# Substitutions in a minibinder against a DUF192 domain-containing protein

The surface covered by the binder was a patch of helix and neighbouring loops, rich in aromatic side chains and methionines, with a few charged residues among them. It belonged to a DUF192 domain-containing protein from a Candidatus Woesearchaeota archaeon.

Target sequence: MITNETKSKVLAKDVIICDNVWLSMRGLMFRKELQKGQALLIDLHKDRSAGIHMFFVNFPIDVIWLNSEKLVVESIEDVKPFTLKDPKKFARYILELPKGTLKQKPVSFGDRFTFGLR

The binder was a three-helix protein of 64 residues.

Starting sequence: MSRAEEVFEIVERELEEAMKSGPLSEKERKGAKGFLAFVAKEMDLDEEELEEAQRLLQEVLDSQ

In silico complex, binder last:
Amino acid sequence: MITNETKSKVLAKDVIICDNVWLSMRGLMFRKELQKGQALLIDLHKDRSAGIHMFFVNFPIDVIWLNSEKLVVESIEDVKPFTLKDPKKFARYILELPKGTLKQKPVSFGDRFTFGLR
Amino acid sequence: MSRAEEVFEIVERELEEAMKSGPLSEKERKGAKGFLAFVAKEMDLDEEELEEAQRLLQEVLDSQ
């Protein structure tokens, strides 16, 4: 379960975890569109450059970048298929969410998240 | 094997999946080049290694 604790909002209850290099590179490639309440969580295991790609991902997503303290450092709505996005700041965690999640449940820089899975 | 070949093989494996539906579209060919650049960056390839990986990919794309 992925929760914005600062705003008391649950963003996802069904979480796909990518915690190694291979899973992280593949990400959402060749998957069906994320459904409401689903998220893909990438754990890079340290604050680092945290770019994403949308190659062979055929649906748009919303993205949140979190540092090692699980604080929001950046977010982007409506990341289109076949694009690249590089956050300006280092991050450890990347949350990929259905398009529209951030419109309904906005986040602010410095919001604190918790993960109910680990 | 070289680091360039490792990057190319990661990309080629994913391209084989995409090519099961037929030859790659122009958008997919551009996507393959973009994905290779992403993987090369993640594997910290230098300029020479990246150029070799791109050459290997181009050979596959040219064979279609």

All structures and effects on binding described here were predicted by computer, not measured in a laboratory.

At the start, binder helix 1 lay against the target's Trp22, Arg26, Met29, Phe30 and Phe56. Helix 2 covered the target's Met25 and a spread of loop residues, including His53, Phe55 and Phe82. Each variant was made from the baseline, meaning the best design so far, and compared with it.

1. E14K scored below the starting design. In helix 1, Glu14 had formed a salt bridge with the target's Arg26 and rested against its Met29 and Phe30. With lysine, the binder could not be placed reliably, plausibly because an attraction had become a repulsion between positive charges.

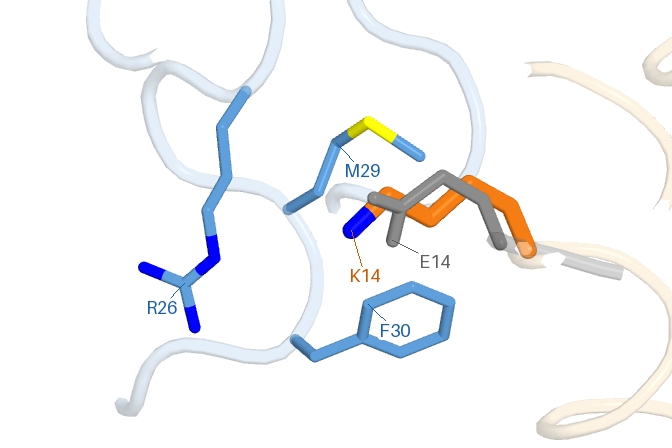
E14K, with the old side chain in gray, the new one in orange and target Arg26, Met29 and Phe30 in blue. The close-ups each come from a single predicted structure, whose polar contacts are dashed; some don't hold up in repeat predictions, and the text doesn't count them.

2. F35S was predicted to impair binding. The ring of Phe35, in helix 2, had sat against the target's Met29, His53 and Phe55, and the serine variant had no dependable binding arrangement. A small polar side chain probably could not cover this largely nonpolar patch.

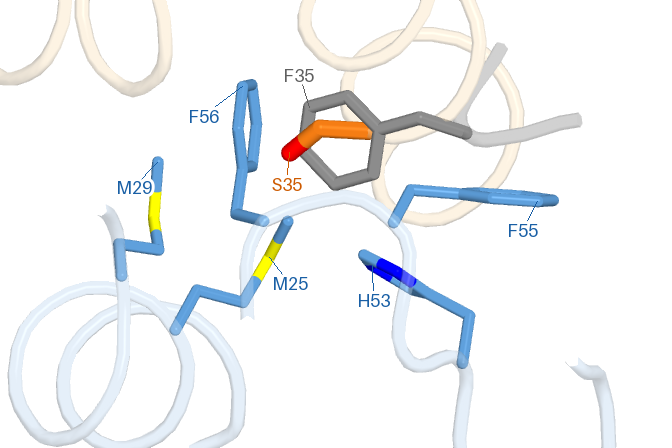
F35S with target Met25, Met29, His53, Phe55 and Phe56.

3. E17W gave a poorer predicted binder. Glu17 of helix 1 had touched the target's Phe30. Tryptophan can pair well with another aromatic ring, but here the binder's placement became uncertain, leaving no new contacts to explain the result.

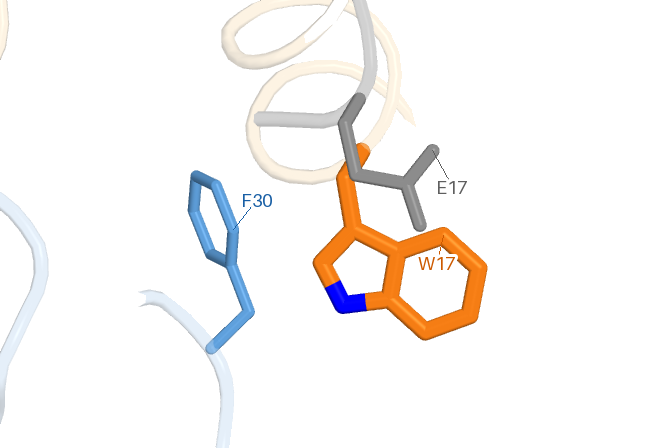
E17W beside target Phe30.

4. L24F scored far above the starting design and became the baseline. Leu24, in the loop between helices 1 and 2, had made no lasting contact, whereas phenylalanine reached the target's Phe56. The binder's Leu15 also gained contact with target Phe30. The larger, aromatic side chain appeared to extend the hydrophobic interface into a place that leucine did not fill.

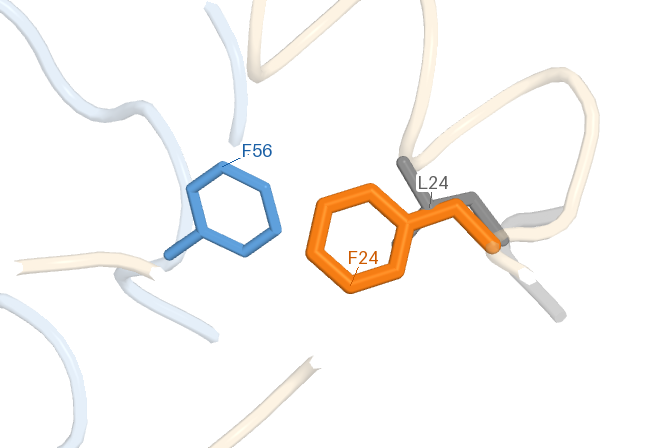
L24F beside target Phe56.

5. F35L scored below the new baseline. Leucine kept this helix 2 position in contact with the target's Met29 and His53 but lost its Phe55. Together with the serine result, this suggested that hydrophobicity alone was insufficient and that the site suited a broad, flat ring.

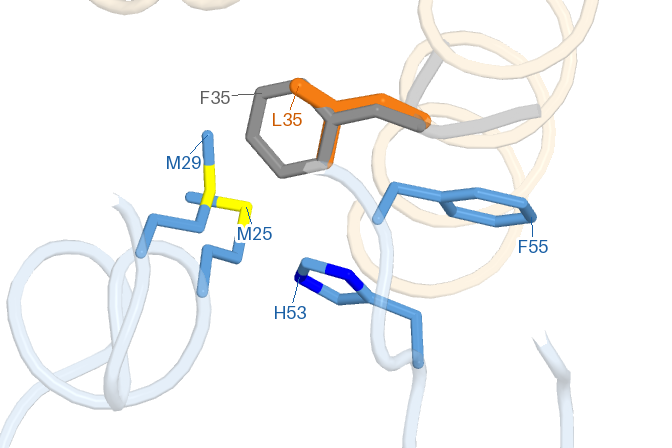
F35L with target Met25, Met29, His53 and Phe55.

6. S21A left predicted binding about the same and was not kept. Neither serine nor alanine at this helix 1 position made steady contact with the target, so the hydroxyl group probably contributed little to the interface.

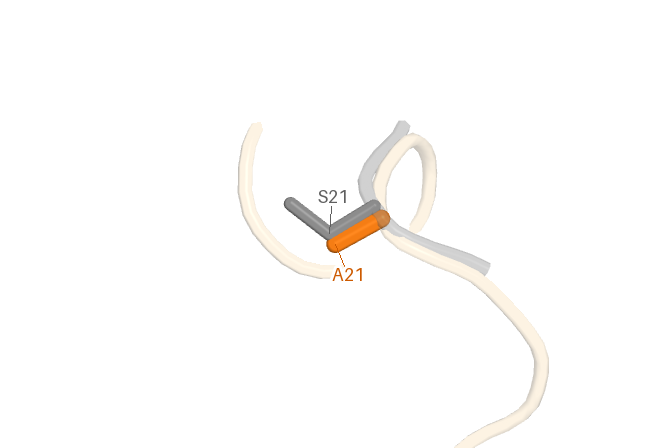
S21A, with no target residue close enough to be drawn.

7. L15E was predicted to impair binding severely. Leu15 of helix 1 had lain against the target's Phe30 and Phe56, and with glutamate no trustworthy model of the complex emerged. Burying a carboxylate beside nonpolar rings strips away its water without offering a partner, a likely source of the penalty.

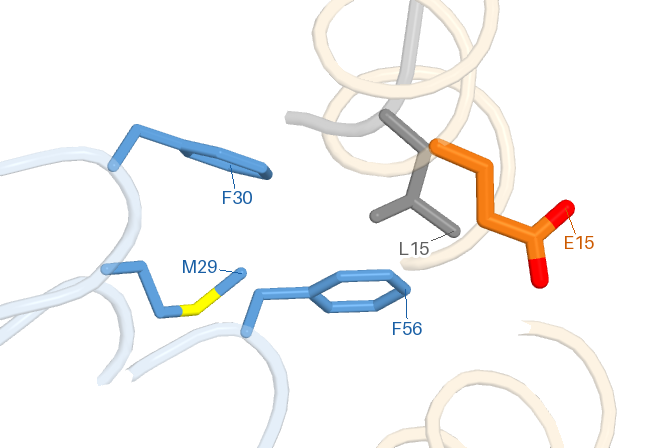
L15E with target Met29, Phe30 and Phe56.

8. D46T scored about level with the baseline, which stayed as it was. The position lay in the loop between helices 2 and 3, and neither residue engaged the target. Its negative charge seemed dispensable.

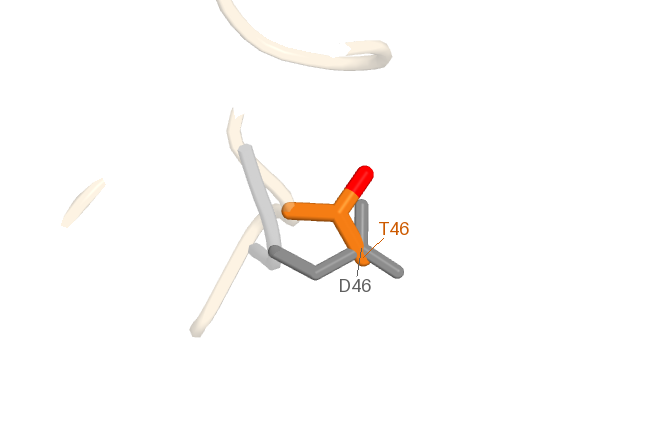
D46T, with no target residue near enough to show.

9. M1P/E28Q/F35L was a poorer predicted binder. The binder's first residue stayed off the interface, while in helix 2 Gln28 met the target's Phe56 as glutamate had. Leu35 this time retained target Met29, His53 and Phe55, so lost contacts did not explain the decline. F35L was a reasonable suspect because it had been unfavorable alone, but the effects of the other two substitutions could not be separated.

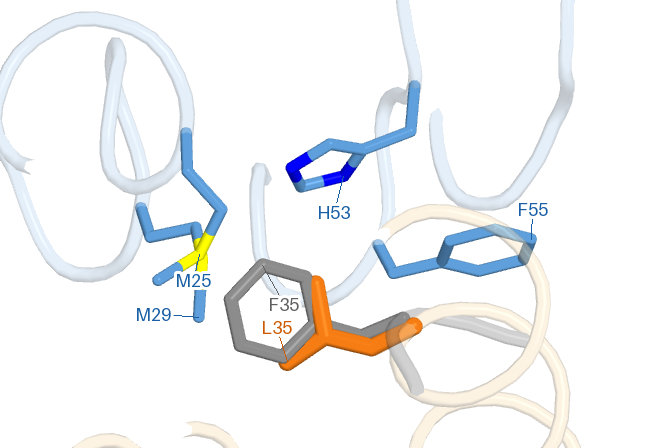
The F35L substitution of this variant, with target Met25, Met29, His53 and Phe55.

10. L15N scored far below the baseline. Where leucine had nestled against the target's Phe30 and Phe56, asparagine left the binder without a convincing position. Asparagine is neutral and close to leucine in size, so this result and L15E together pointed to polarity, more than charge alone, as the difficulty.

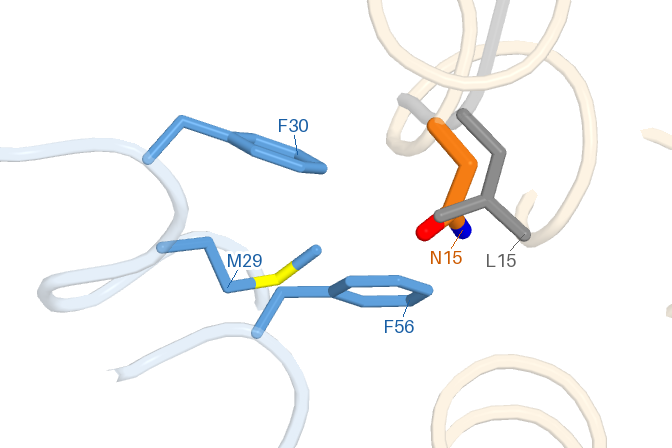
L15N with target Met29, Phe30 and Phe56.

11. K41N made little difference to predicted binding and was not carried forward. Lys41 of helix 2 had formed a salt bridge with the target's Asp86. Asparagine lost that contact, while the binder's Phe38 gained one with target Met25. The bridge may have been worth little, as is common for ion pairs exposed to water, or the new contact may have offset its loss.

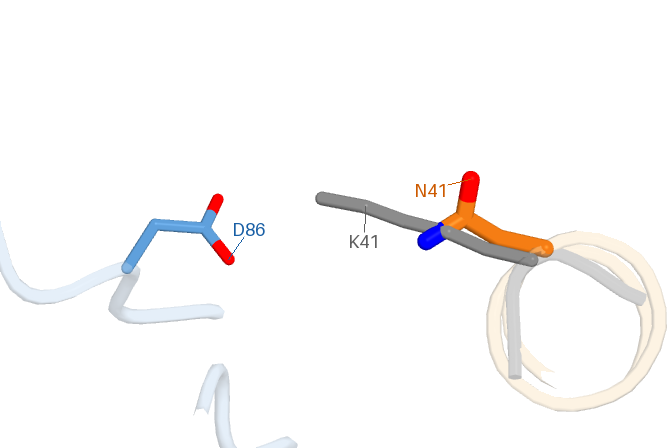
K41N beside target Asp86.

12. G31L was predicted to impair binding. Gly31 of helix 2 had only grazed the target's Phe55, Phe56 and Phe82. Leucine pressed against these rings, and the binder's Phe38 gained target Met25 and Leu84, but binder Phe24 lost its contact with target Phe56. Glycine probably left room for a close fit that added bulk disturbed, even as it created new contacts.

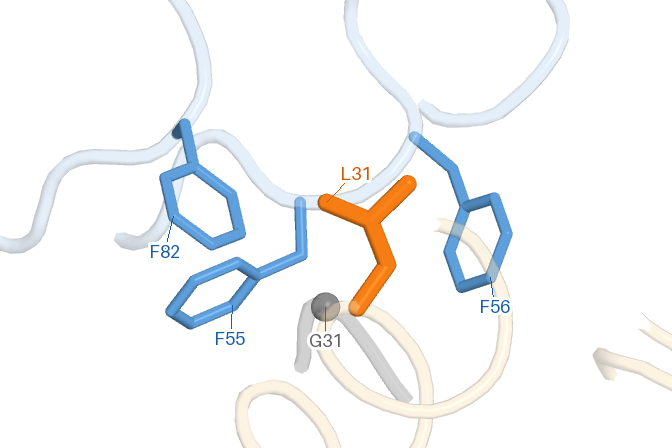
G31L with target Phe55, Phe56 and Phe82.

13. K27R/K41R/L57M was a better predicted binder, and all three substitutions joined L24F in the baseline. In helix 2, Arg27 lay against the target's Phe82 and Arg41 paired with its Asp86, just as the lysines had. Position 57, in helix 3, made no steady target contact before or after. Arginine's flat guanidinium group can stack on rings and form paired hydrogen bonds with carboxylates, which may have helped, but no single substitution could be credited.

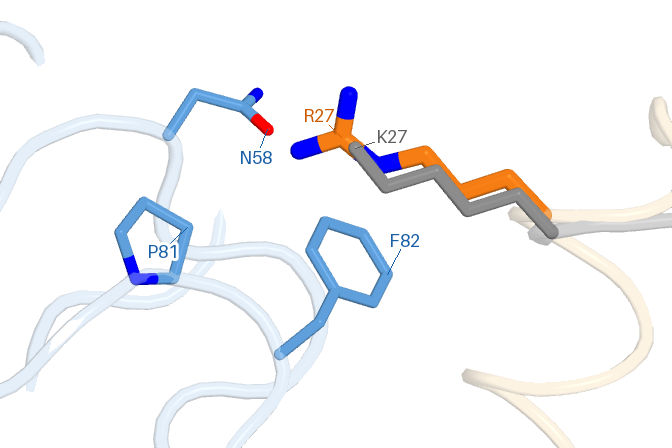
The K27R substitution of this variant, with target Asn58, Pro81 and Phe82.

14. E48D scored much the same as the baseline and was set aside. It shortened an acidic side chain in helix 3 without changing the charge, and neither version had a regular partner on the target.

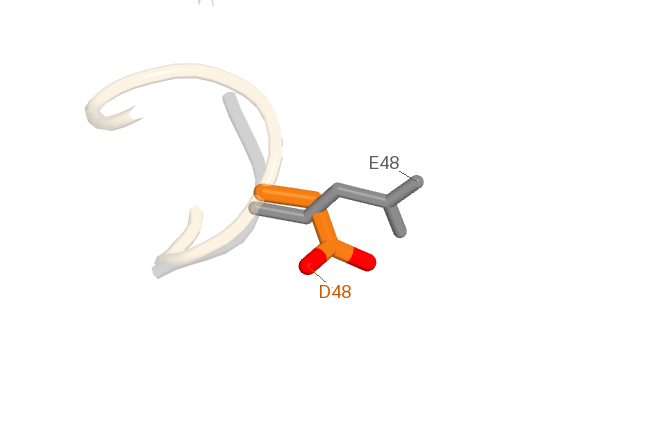
E48D, with no target residue within drawing range.

15. F38H gave a far poorer predicted binder. Phe38 of helix 2 had covered the target's Gly51, Ile52, His53 and Leu84, of which histidine kept only Ile52 and His53. A new contact between binder Met43 and target Met25 did not compensate. The smaller, more polar ring apparently matched this loop surface less well.

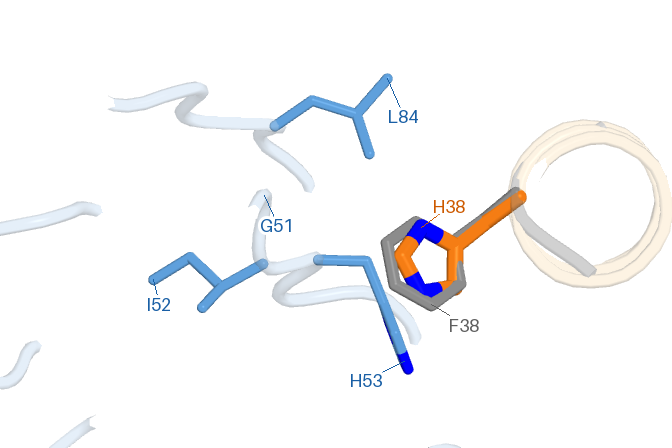
F38H with target Gly51, Ile52, His53 and Leu84.

16. L15W/A18W/V39Y scored far below the baseline. In helix 1, Trp15 kept the target's Phe30 and Phe56, while Trp18 added Phe56 to alanine's contact with Phe30. In helix 2, Tyr39 stayed on target Met25, which binder Phe38 now also touched. These contacts did not account for the drop. Three enlarged side chains may have crowded the interface, though none was tested alone.

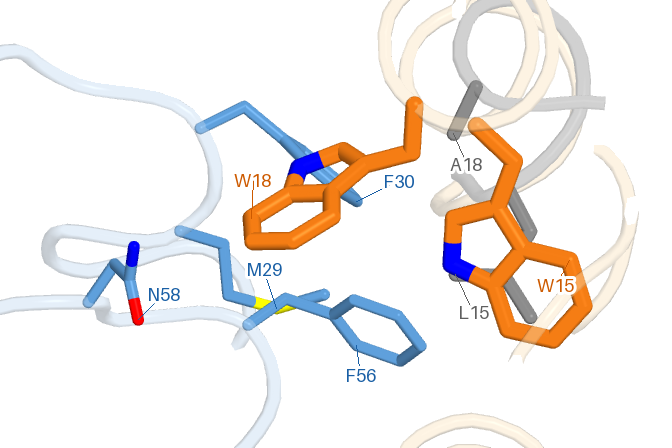
The L15W/A18W substitutions of this variant, with target Met29, Phe30, Phe56 and Asn58.

17. E28K was predicted to impair binding greatly. Like glutamate, lysine at this helix 2 position touched the target's Phe56, but contacts disappeared elsewhere: the binder's Phe24, Phe35 and Phe38 lost the target's Phe56, Phe55 and Gly51, respectively. The charge reversal may have shifted helix 2 and the preceding loop, loosening the aromatic packing well beyond the substituted site.

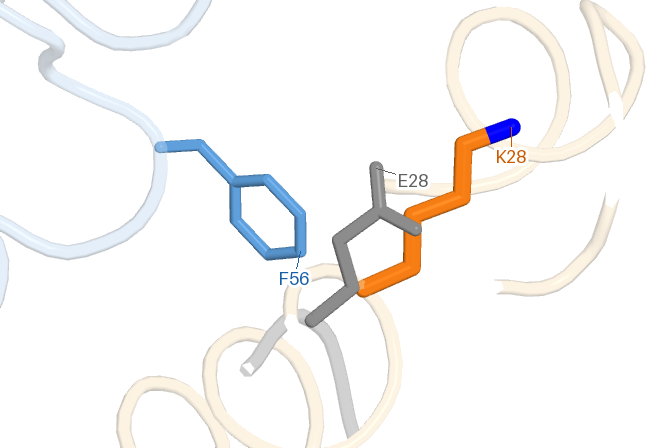
E28K beside target Phe56.

18. F38A was a far poorer predicted binder. In place of the ring's contacts with the target's Gly51, Ile52, His53 and Leu84, alanine merely brushed its Met25 and His53. The binder's Phe35 gained target Met25 and its Glu42 gained target Val21, without making up the loss. As with histidine, the inference was that this site called for a large nonpolar side chain.

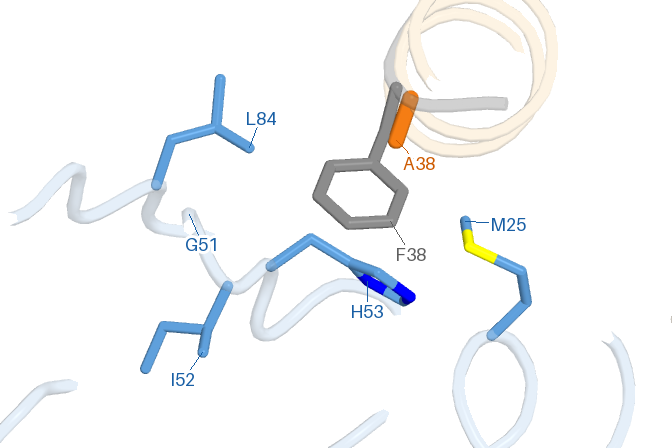
F38A with target Met25, Gly51, Ile52, His53 and Leu84.

19. L36V was predicted to improve binding and was kept. Neither leucine nor valine at this helix 2 position made steady contact with the target, so the contacts offered no direct explanation. A change in the binder's own packing next to Phe35 was one possibility.

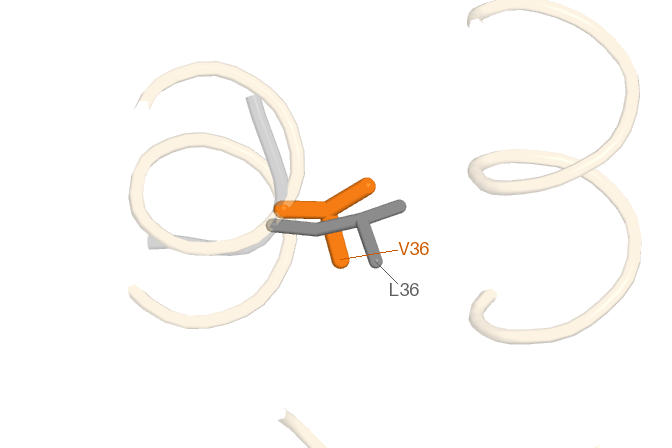
L36V, with no target residue close enough to be drawn.

The best design overall carried L24F/K27R/L36V/K41R/L57M. It scored far above the starting design, and its interface was predicted with confidence.

Final sequence: MSRAEEVFEIVERELEEAMKSGPFSERERKGAKGFVAFVAREMDLDEEELEEAQRLMQEVLDSQ

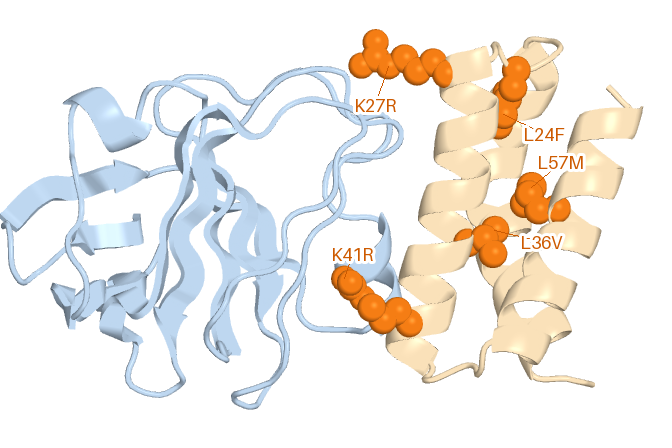
The whole final complex, with the target in pale blue, the binder in pale orange and the side chains that differ from the start as orange spheres.

Taken together, the predictions favored a closely fitted hydrophobic face. On the binder, that meant leucine at position 15 against the target's Phe30 and Phe56, and phenylalanine at position 24, also against target Phe56. They likewise favored phenylalanine at binder position 35, over the target's Met25, Met29, His53 and Phe55, and at position 38, over its Gly51, Ile52, His53 and Leu84.

Around this core, the favored binder kept Glu14 opposite target Arg26, Glu28 beside target Phe56, and a space-saving Gly31. It placed Arg27 by target Phe82 and Arg41 by target Asp86, although the arginines were never tested singly and the earlier salt bridge at position 41 had seemed dispensable. Without touching the target steadily, valine was preferred to leucine at binder position 36. The predictions argued against polar residues at binder position 15, smaller side chains at 35 or 38, charge reversal at 14 or 28, and added bulk at 17, at 31, or at 15, 18 and 39 together.